The chemical problem at this site was how to cover a helical surface rich in leucine, valine and phenylalanine while accommodating the arginines and aspartates around it. The target was a TetR/AcrR family transcriptional regulator C-terminal domain-containing protein from Streptomyces niveus, and the binder was a 70-residue minibinder that met it with two helices and a connecting loop.

Target sequence: MSQLTTALTQPQLLQLRRLITANADTFPDLGAAWYAQGFERVLATLAATFQHLTDHGLLRIDDPLLAANHFSGMLLWIPVNKAMFHGGPQHTQAELDHCADEGVRVFLAAYR

Starting binder: MTKEEADKLLDKIFDILDSSLAFFGGPETAEILPEKFFYLLDVLRGNPDPEEFKKKYKEYKEKRKKRKKK

All structures and binding effects came from a computer model's assessment of the interface, and none was measured. Each variant was compared with the baseline, the best design up to that point.

## Binder position 9

The substitution p.Leu9Gln was computed to be about neutral, so the baseline stayed. Leu9, in the first helix, had rested on target Thr49, whereas glutamine found no steady partner. That contact apparently mattered little in the starting design.

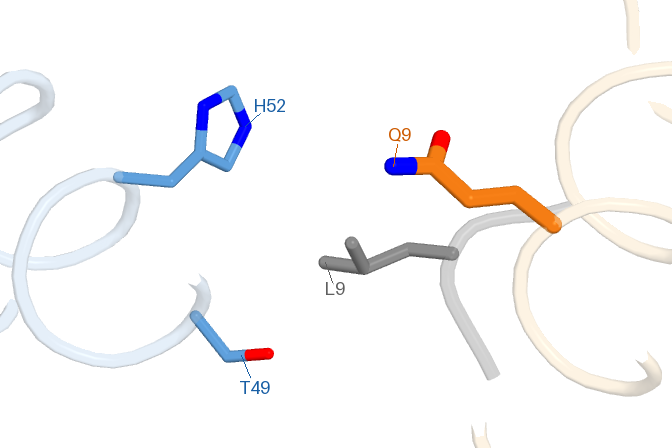
Binder p.Leu9Gln near target Thr49 and His52, with the old side chain gray, the new one orange and target residues blue. Only one of the repeated predictions is pictured each time, with dashes for its possible hydrogen bonds; a bond that most other predictions lack is treated as absent in the text.

## Positions 17 and 44

Together, p.Leu17Ile and p.Leu44Tyr were computed to be strongly unfavorable and were dropped. Leu17 had touched target Val42, while Leu44, in the second helix, had lain against target Leu59, Leu108 and Arg112. The variant could not be placed reliably, and neither substitution could be blamed individually.

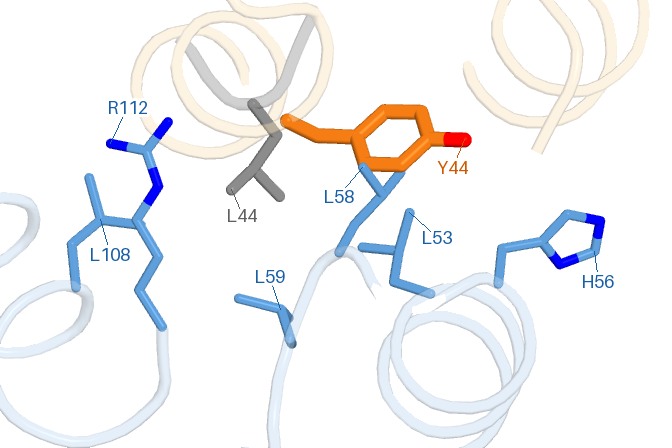
Binder p.Leu44Tyr, laid onto the earlier design's pose, near target Leu53, Leu59, Leu108 and Arg112.

## Position 44

On its own, p.Leu44Trp was also computed to be strongly unfavorable. Again no dependable binding arrangement emerged. Both aromatic replacements suggested that the space by target Leu59 and Leu108 suited leucine better than a broad, rigid ring.

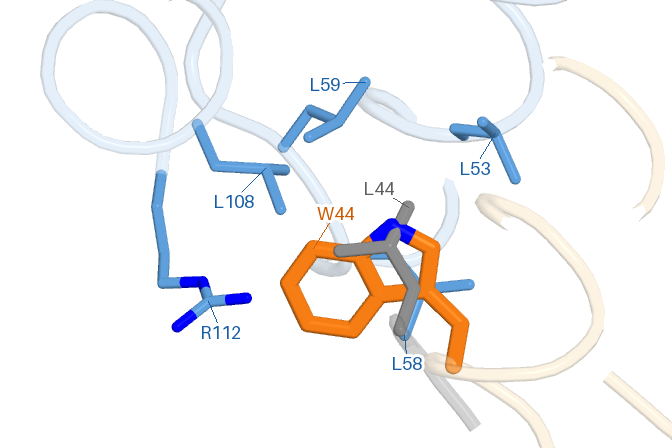
Binder p.Leu44Trp near target Leu58, Leu59, Leu108 and Arg112.

## Position 20

The loop substitution p.Ser20Asn was computed to be favorable and entered the baseline. Serine had hydrogen-bonded to target Arg41 and the backbone of Gln37, while asparagine lay against target Gly38. Binder Ser19 also lost its bond to Arg41, but binder Leu9 and Leu44 both reached target Leu53. Better packing elsewhere may have outweighed the lost hydrogen bonds.

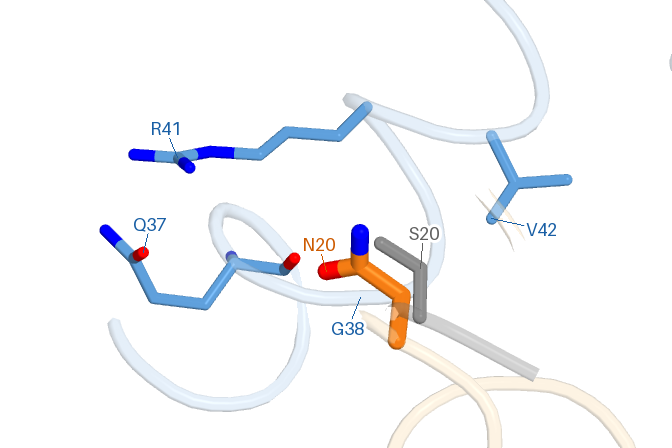
Binder p.Ser20Asn beside target Gln37, Gly38, Arg41 and Val42.

## Position 18

Lengthening an acidic side chain in the first helix, p.Asp18Glu, was computed to be unfavorable and was not kept. Neither residue held a steady target contact. Binder Met1 left target Leu53 and Leu58, and binder Leu9 left target Thr49, so any effect was probably indirect.

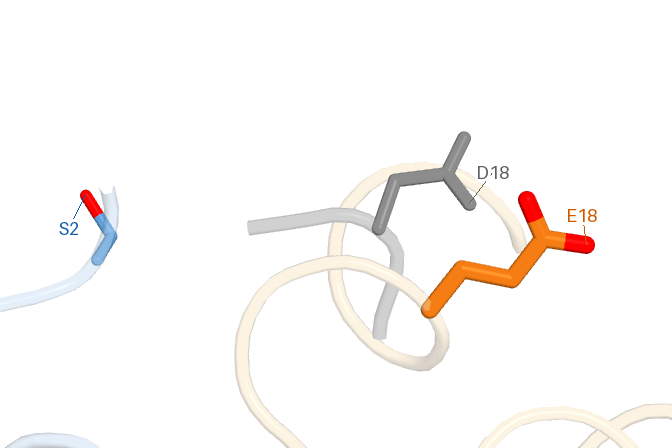
Binder p.Asp18Glu with target Ser2.

## Positions 22 and 36

The pair p.Ala22Tyr and p.Lys36Ile was computed to be highly unfavorable. Ala22, in the loop, had only grazed target Leu13 and Trp34. Lys36, in the second helix, had lain along target Leu75 and Ala100 and formed salt bridges with Asp97 and Asp101, which isoleucine cannot do. Lost charge pairing or a crowding tyrosine could have been responsible, but the variant gave no trustworthy complex to inspect.

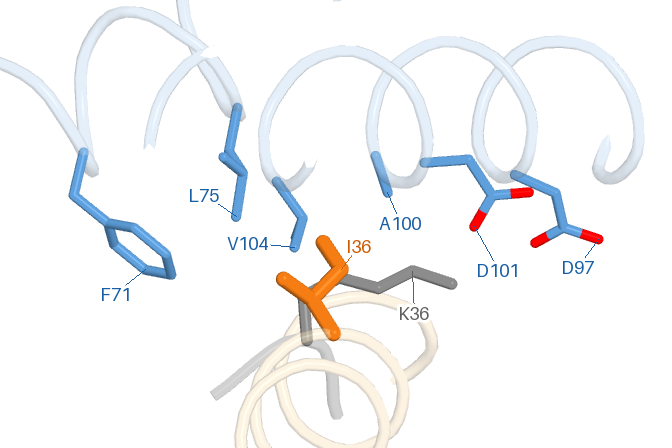
Binder p.Lys36Ile near target Leu75, Asp97, Ala100 and Asp101.

## Positions 17 and 33

Combining p.Leu17Arg with p.Leu33Phe was computed to be favorable, and both joined Asn20 in the baseline. The new arginine gave up leucine's contact with target Val42 and found no steady replacement. In the second helix, Phe33 kept leucine's contacts with target Phe71 and Ser72 and extended to Leu75 and Leu76. A ring plausibly filled this hydrophobic patch better, although neither substitution was tested alone.

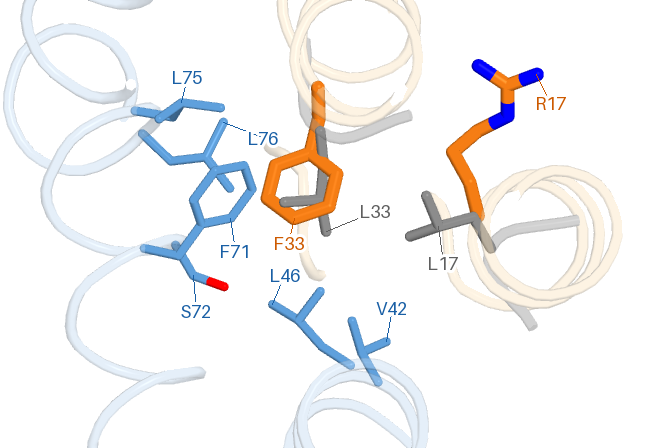
Binder p.Leu33Phe and p.Leu17Arg with target Val42, Phe71, Ser72, Leu75 and Leu76.

## Position 17

Next, p.Arg17Val was computed to be unfavorable, so arginine remained. Neither side chain engaged the target steadily, and the contacts offered no clear explanation. Valine's β-branching suits helices poorly, which might have unsettled the binder's first helix.

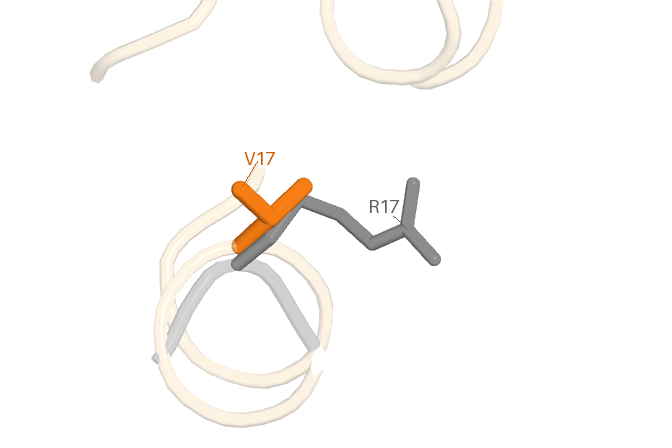
Binder p.Arg17Val, with no target residue close enough to be drawn.

## Position 43

For p.Val43Ile, the computed effect was negligible, and valine was retained. Both residues met target Leu108 from the second helix, and the extra carbon gained no new partner.

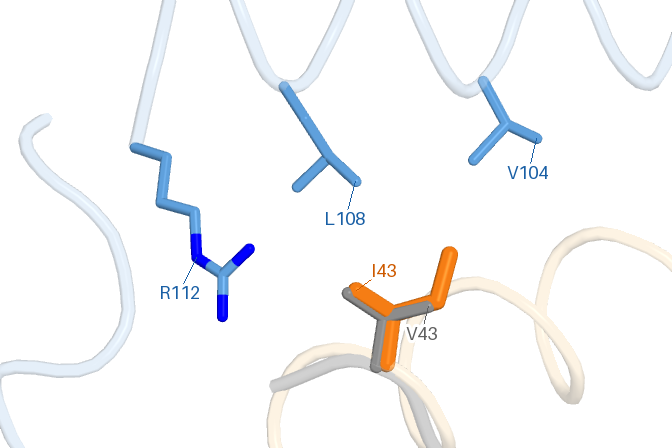
Binder p.Val43Ile near target Val104, Leu108 and Arg112.

## Position 16

Introducing a charge with p.Ile16Asp was computed to be strongly unfavorable. From the first helix, isoleucine had covered target Arg41, Val42 and Thr45. Aspartate hydrogen-bonded to Thr45 but formed no salt bridge with Arg41. The polar bond probably could not repay the lost packing and the cost of stripping water from a carboxylate.

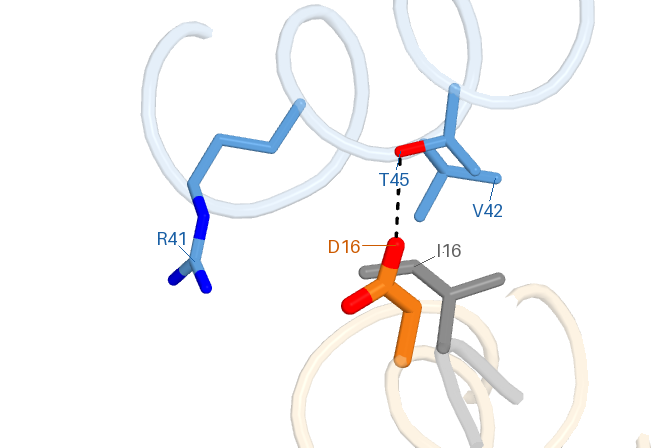
Binder p.Ile16Asp against target Arg41, Val42 and Thr45.

## Position 23

In the loop, p.Phe23Pro was computed to be roughly neutral and was not adopted. The baseline's phenylalanine reached target Phe39, Val42, Leu43, Ser72 and Leu76, whereas proline covered only Gly38, Phe39 and Val42. A stiffer loop may have compensated for the smaller footprint.

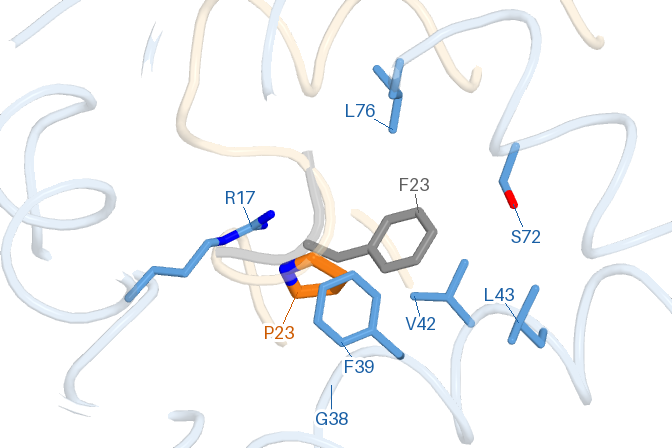
Binder p.Phe23Pro with target Gly38, Phe39, Val42, Leu43, Ser72 and Leu76.

## Positions 25 and 43

A variant carrying p.Gly25Leu and p.Val43Ile was computed to be unfavorable. Gly25, in the loop, had scarcely met target Leu14 and Val80. Leucine settled on target Phe39 and Val42 as the binder shifted, and binder Phe23 lost Phe39 while binder Ile16 lost target Arg41. Ile43 stayed on target Leu108 and had been neutral alone, which pointed to the loop substitution.

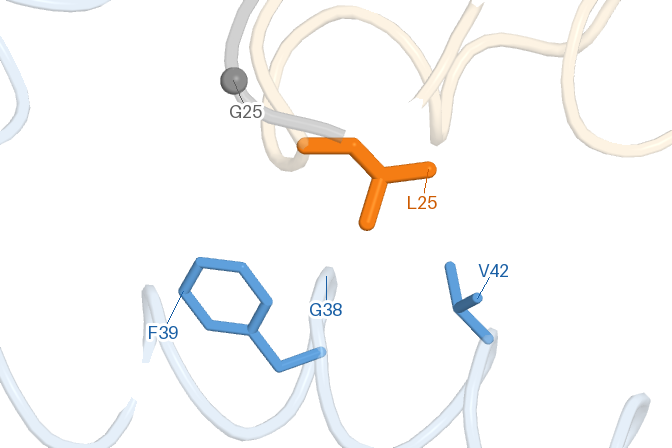
Binder p.Gly25Leu near target Gly38, Phe39 and Val42, with the old binder laid onto the new pose.

## Position 25

By itself, p.Gly25Leu was computed to be strongly unfavorable. Leucine touched target Val42, and its backbone hydrogen-bonded to target Arg17. The binder shifted again, with the same losses at Ile16 and Phe23, and Asn20 came off target Val42. Glycine probably allowed a loop shape that leucine could not. Why the penalty was milder with Ile43 remained unclear.

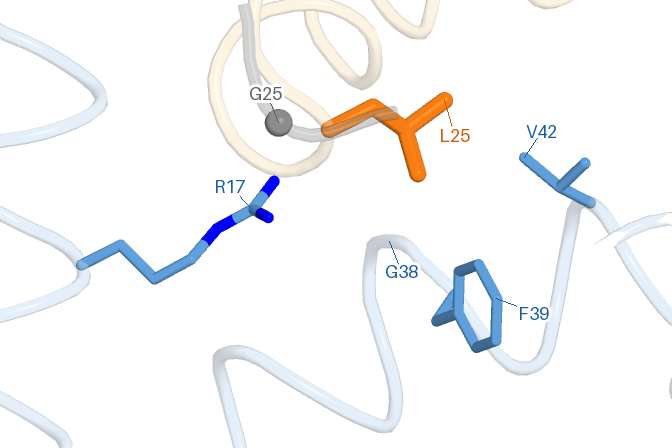
Binder p.Gly25Leu near target Arg17, Phe39 and Val42, with the old binder laid onto the new pose.

## Position 9 again

The substitution p.Leu9Asn was computed to be highly unfavorable. In this baseline Leu9 spanned target Thr49, His52 and Leu53, and the short, polar asparagine kept only Thr49. Glutamine had been tolerated when Leu9 touched Thr49 alone, so the position may have grown in importance, though the two amides also differ in length and helix preference.

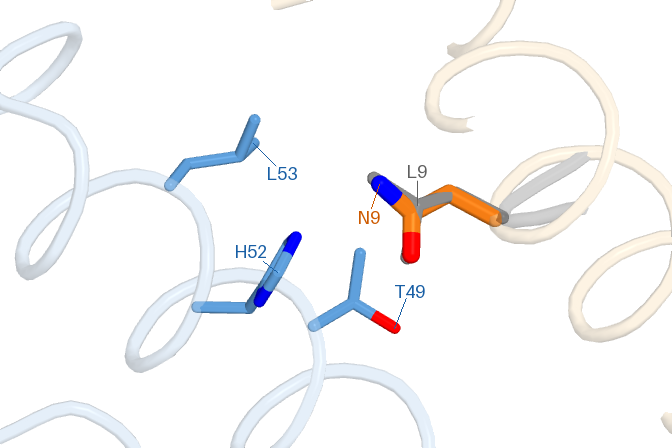
Binder p.Leu9Asn beside target Thr49, His52 and Leu53.

## Positions 25 and 32

Pairing p.Gly25Leu with p.Ile32Leu was computed to be unfavorable. Leu25 lay on target Phe39, and the binder once more shifted away from its Ile16, Asn20 and Phe23 contacts. In the second helix, Ile32 had packed against target Leu96 and Asp97, which Leu32 merely brushed. The penalty was smaller than for p.Gly25Leu alone, so this looser fit was not evidently harmful.

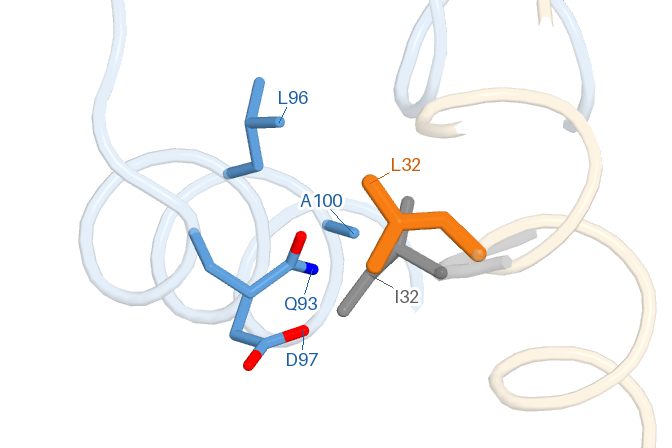
Binder p.Ile32Leu near target Gln93, Leu96, Asp97 and Ala100.

## Position 40

Shortening a second-helix side chain with p.Leu40Val was computed to make little difference, and leucine stayed. It had reached target Phe50, Phe71, Val104, Phe107 and Leu108, while valine kept only Val104. New contacts from binder Phe33 to target Leu46 and from binder Lys36 to target Val104 may have offset the loss.

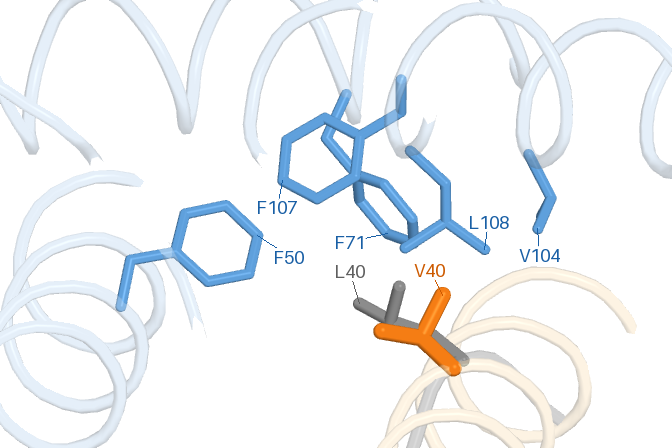
Binder p.Leu40Val with target Phe50, Phe71, Val104, Phe107 and Leu108.

## Position 41

Enlarging the next residue with p.Leu41Phe was computed to be unfavorable. The ring kept target Leu53 and added Thr49, but binder Leu9, Ile13 and Leu40 lost target Leu53, Leu46 and Phe50, respectively. It seemed to gain its contact by crowding its neighbors.

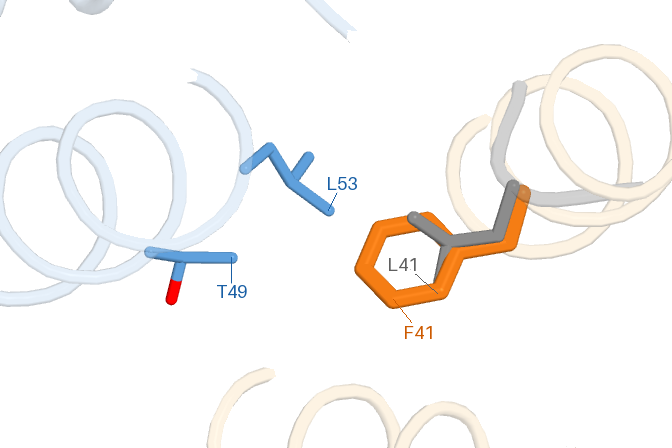
Binder p.Leu41Phe against target Thr49 and Leu53.

## Positions 12 and 24

The variant with p.Lys12Arg and p.Phe24Tyr was computed to be unfavorable and was set aside. At position 12, in the first helix, both residues only skimmed target Thr45. In the loop, Phe24 had touched target Val42 and Leu76, whereas tyrosine kept only Leu76. Its hydroxyl may have suited this nonpolar spot poorly, but the two effects were not separated.

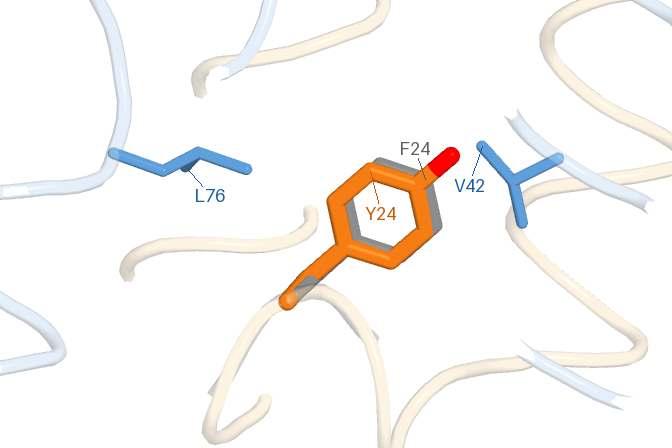
Binder p.Phe24Tyr near target Val42 and Leu76.

## The resulting design

The best design carried p.Leu17Arg, p.Ser20Asn and p.Leu33Phe. Its predicted binding was far more favorable than that of the starting binder, and its interface was modelled with confidence.

Final binder: MTKEEADKLLDKIFDIRDSNLAFFGGPETAEIFPEKFFYLLDVLRGNPDPEEFKKKYKEYKEKRKKRKKK

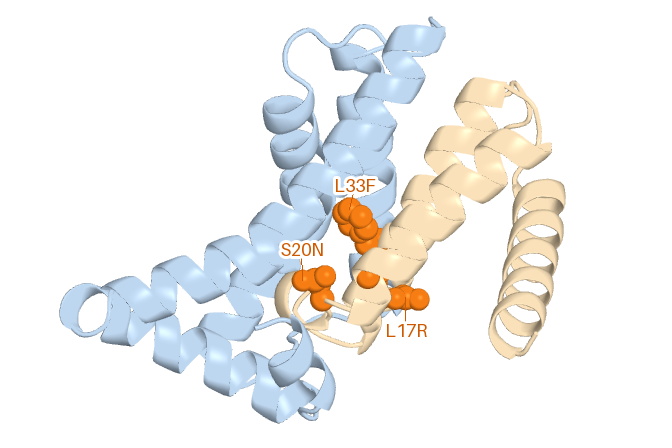
The whole final complex, with the target pale blue, the binder pale orange and side chains that differ from the start shown as orange spheres.

The predictions favored a well-fitted hydrophobic face on this target. On the binder's first helix, that meant Leu9 against target Thr49, His52 and Leu53, and Ile16 over target Arg41, Val42 and Thr45. On the second, Phe33 covered target Phe71, Leu75 and Leu76, the untested Phe37 met target Leu46 and Phe50, and leucine was preferred to the aromatics tried at 41 and 44. Binder Lys36 supplied a positive charge for target Asp101, though its value was never isolated.

In the loop, the predictions favored Asn20 and Gly25, with Phe24 retained against target Val42 and Leu76. Away from direct contact, binder Arg17 was preferred to valine and Asp18 to glutamate. There was latitude for proline at 23, valine at 40 and isoleucine at 43. The changes to avoid, by these predictions, were short polar side chains at 9 and 16, large rings at 41 and 44, and leucine at 25, whose new contacts came at the expense of existing ones.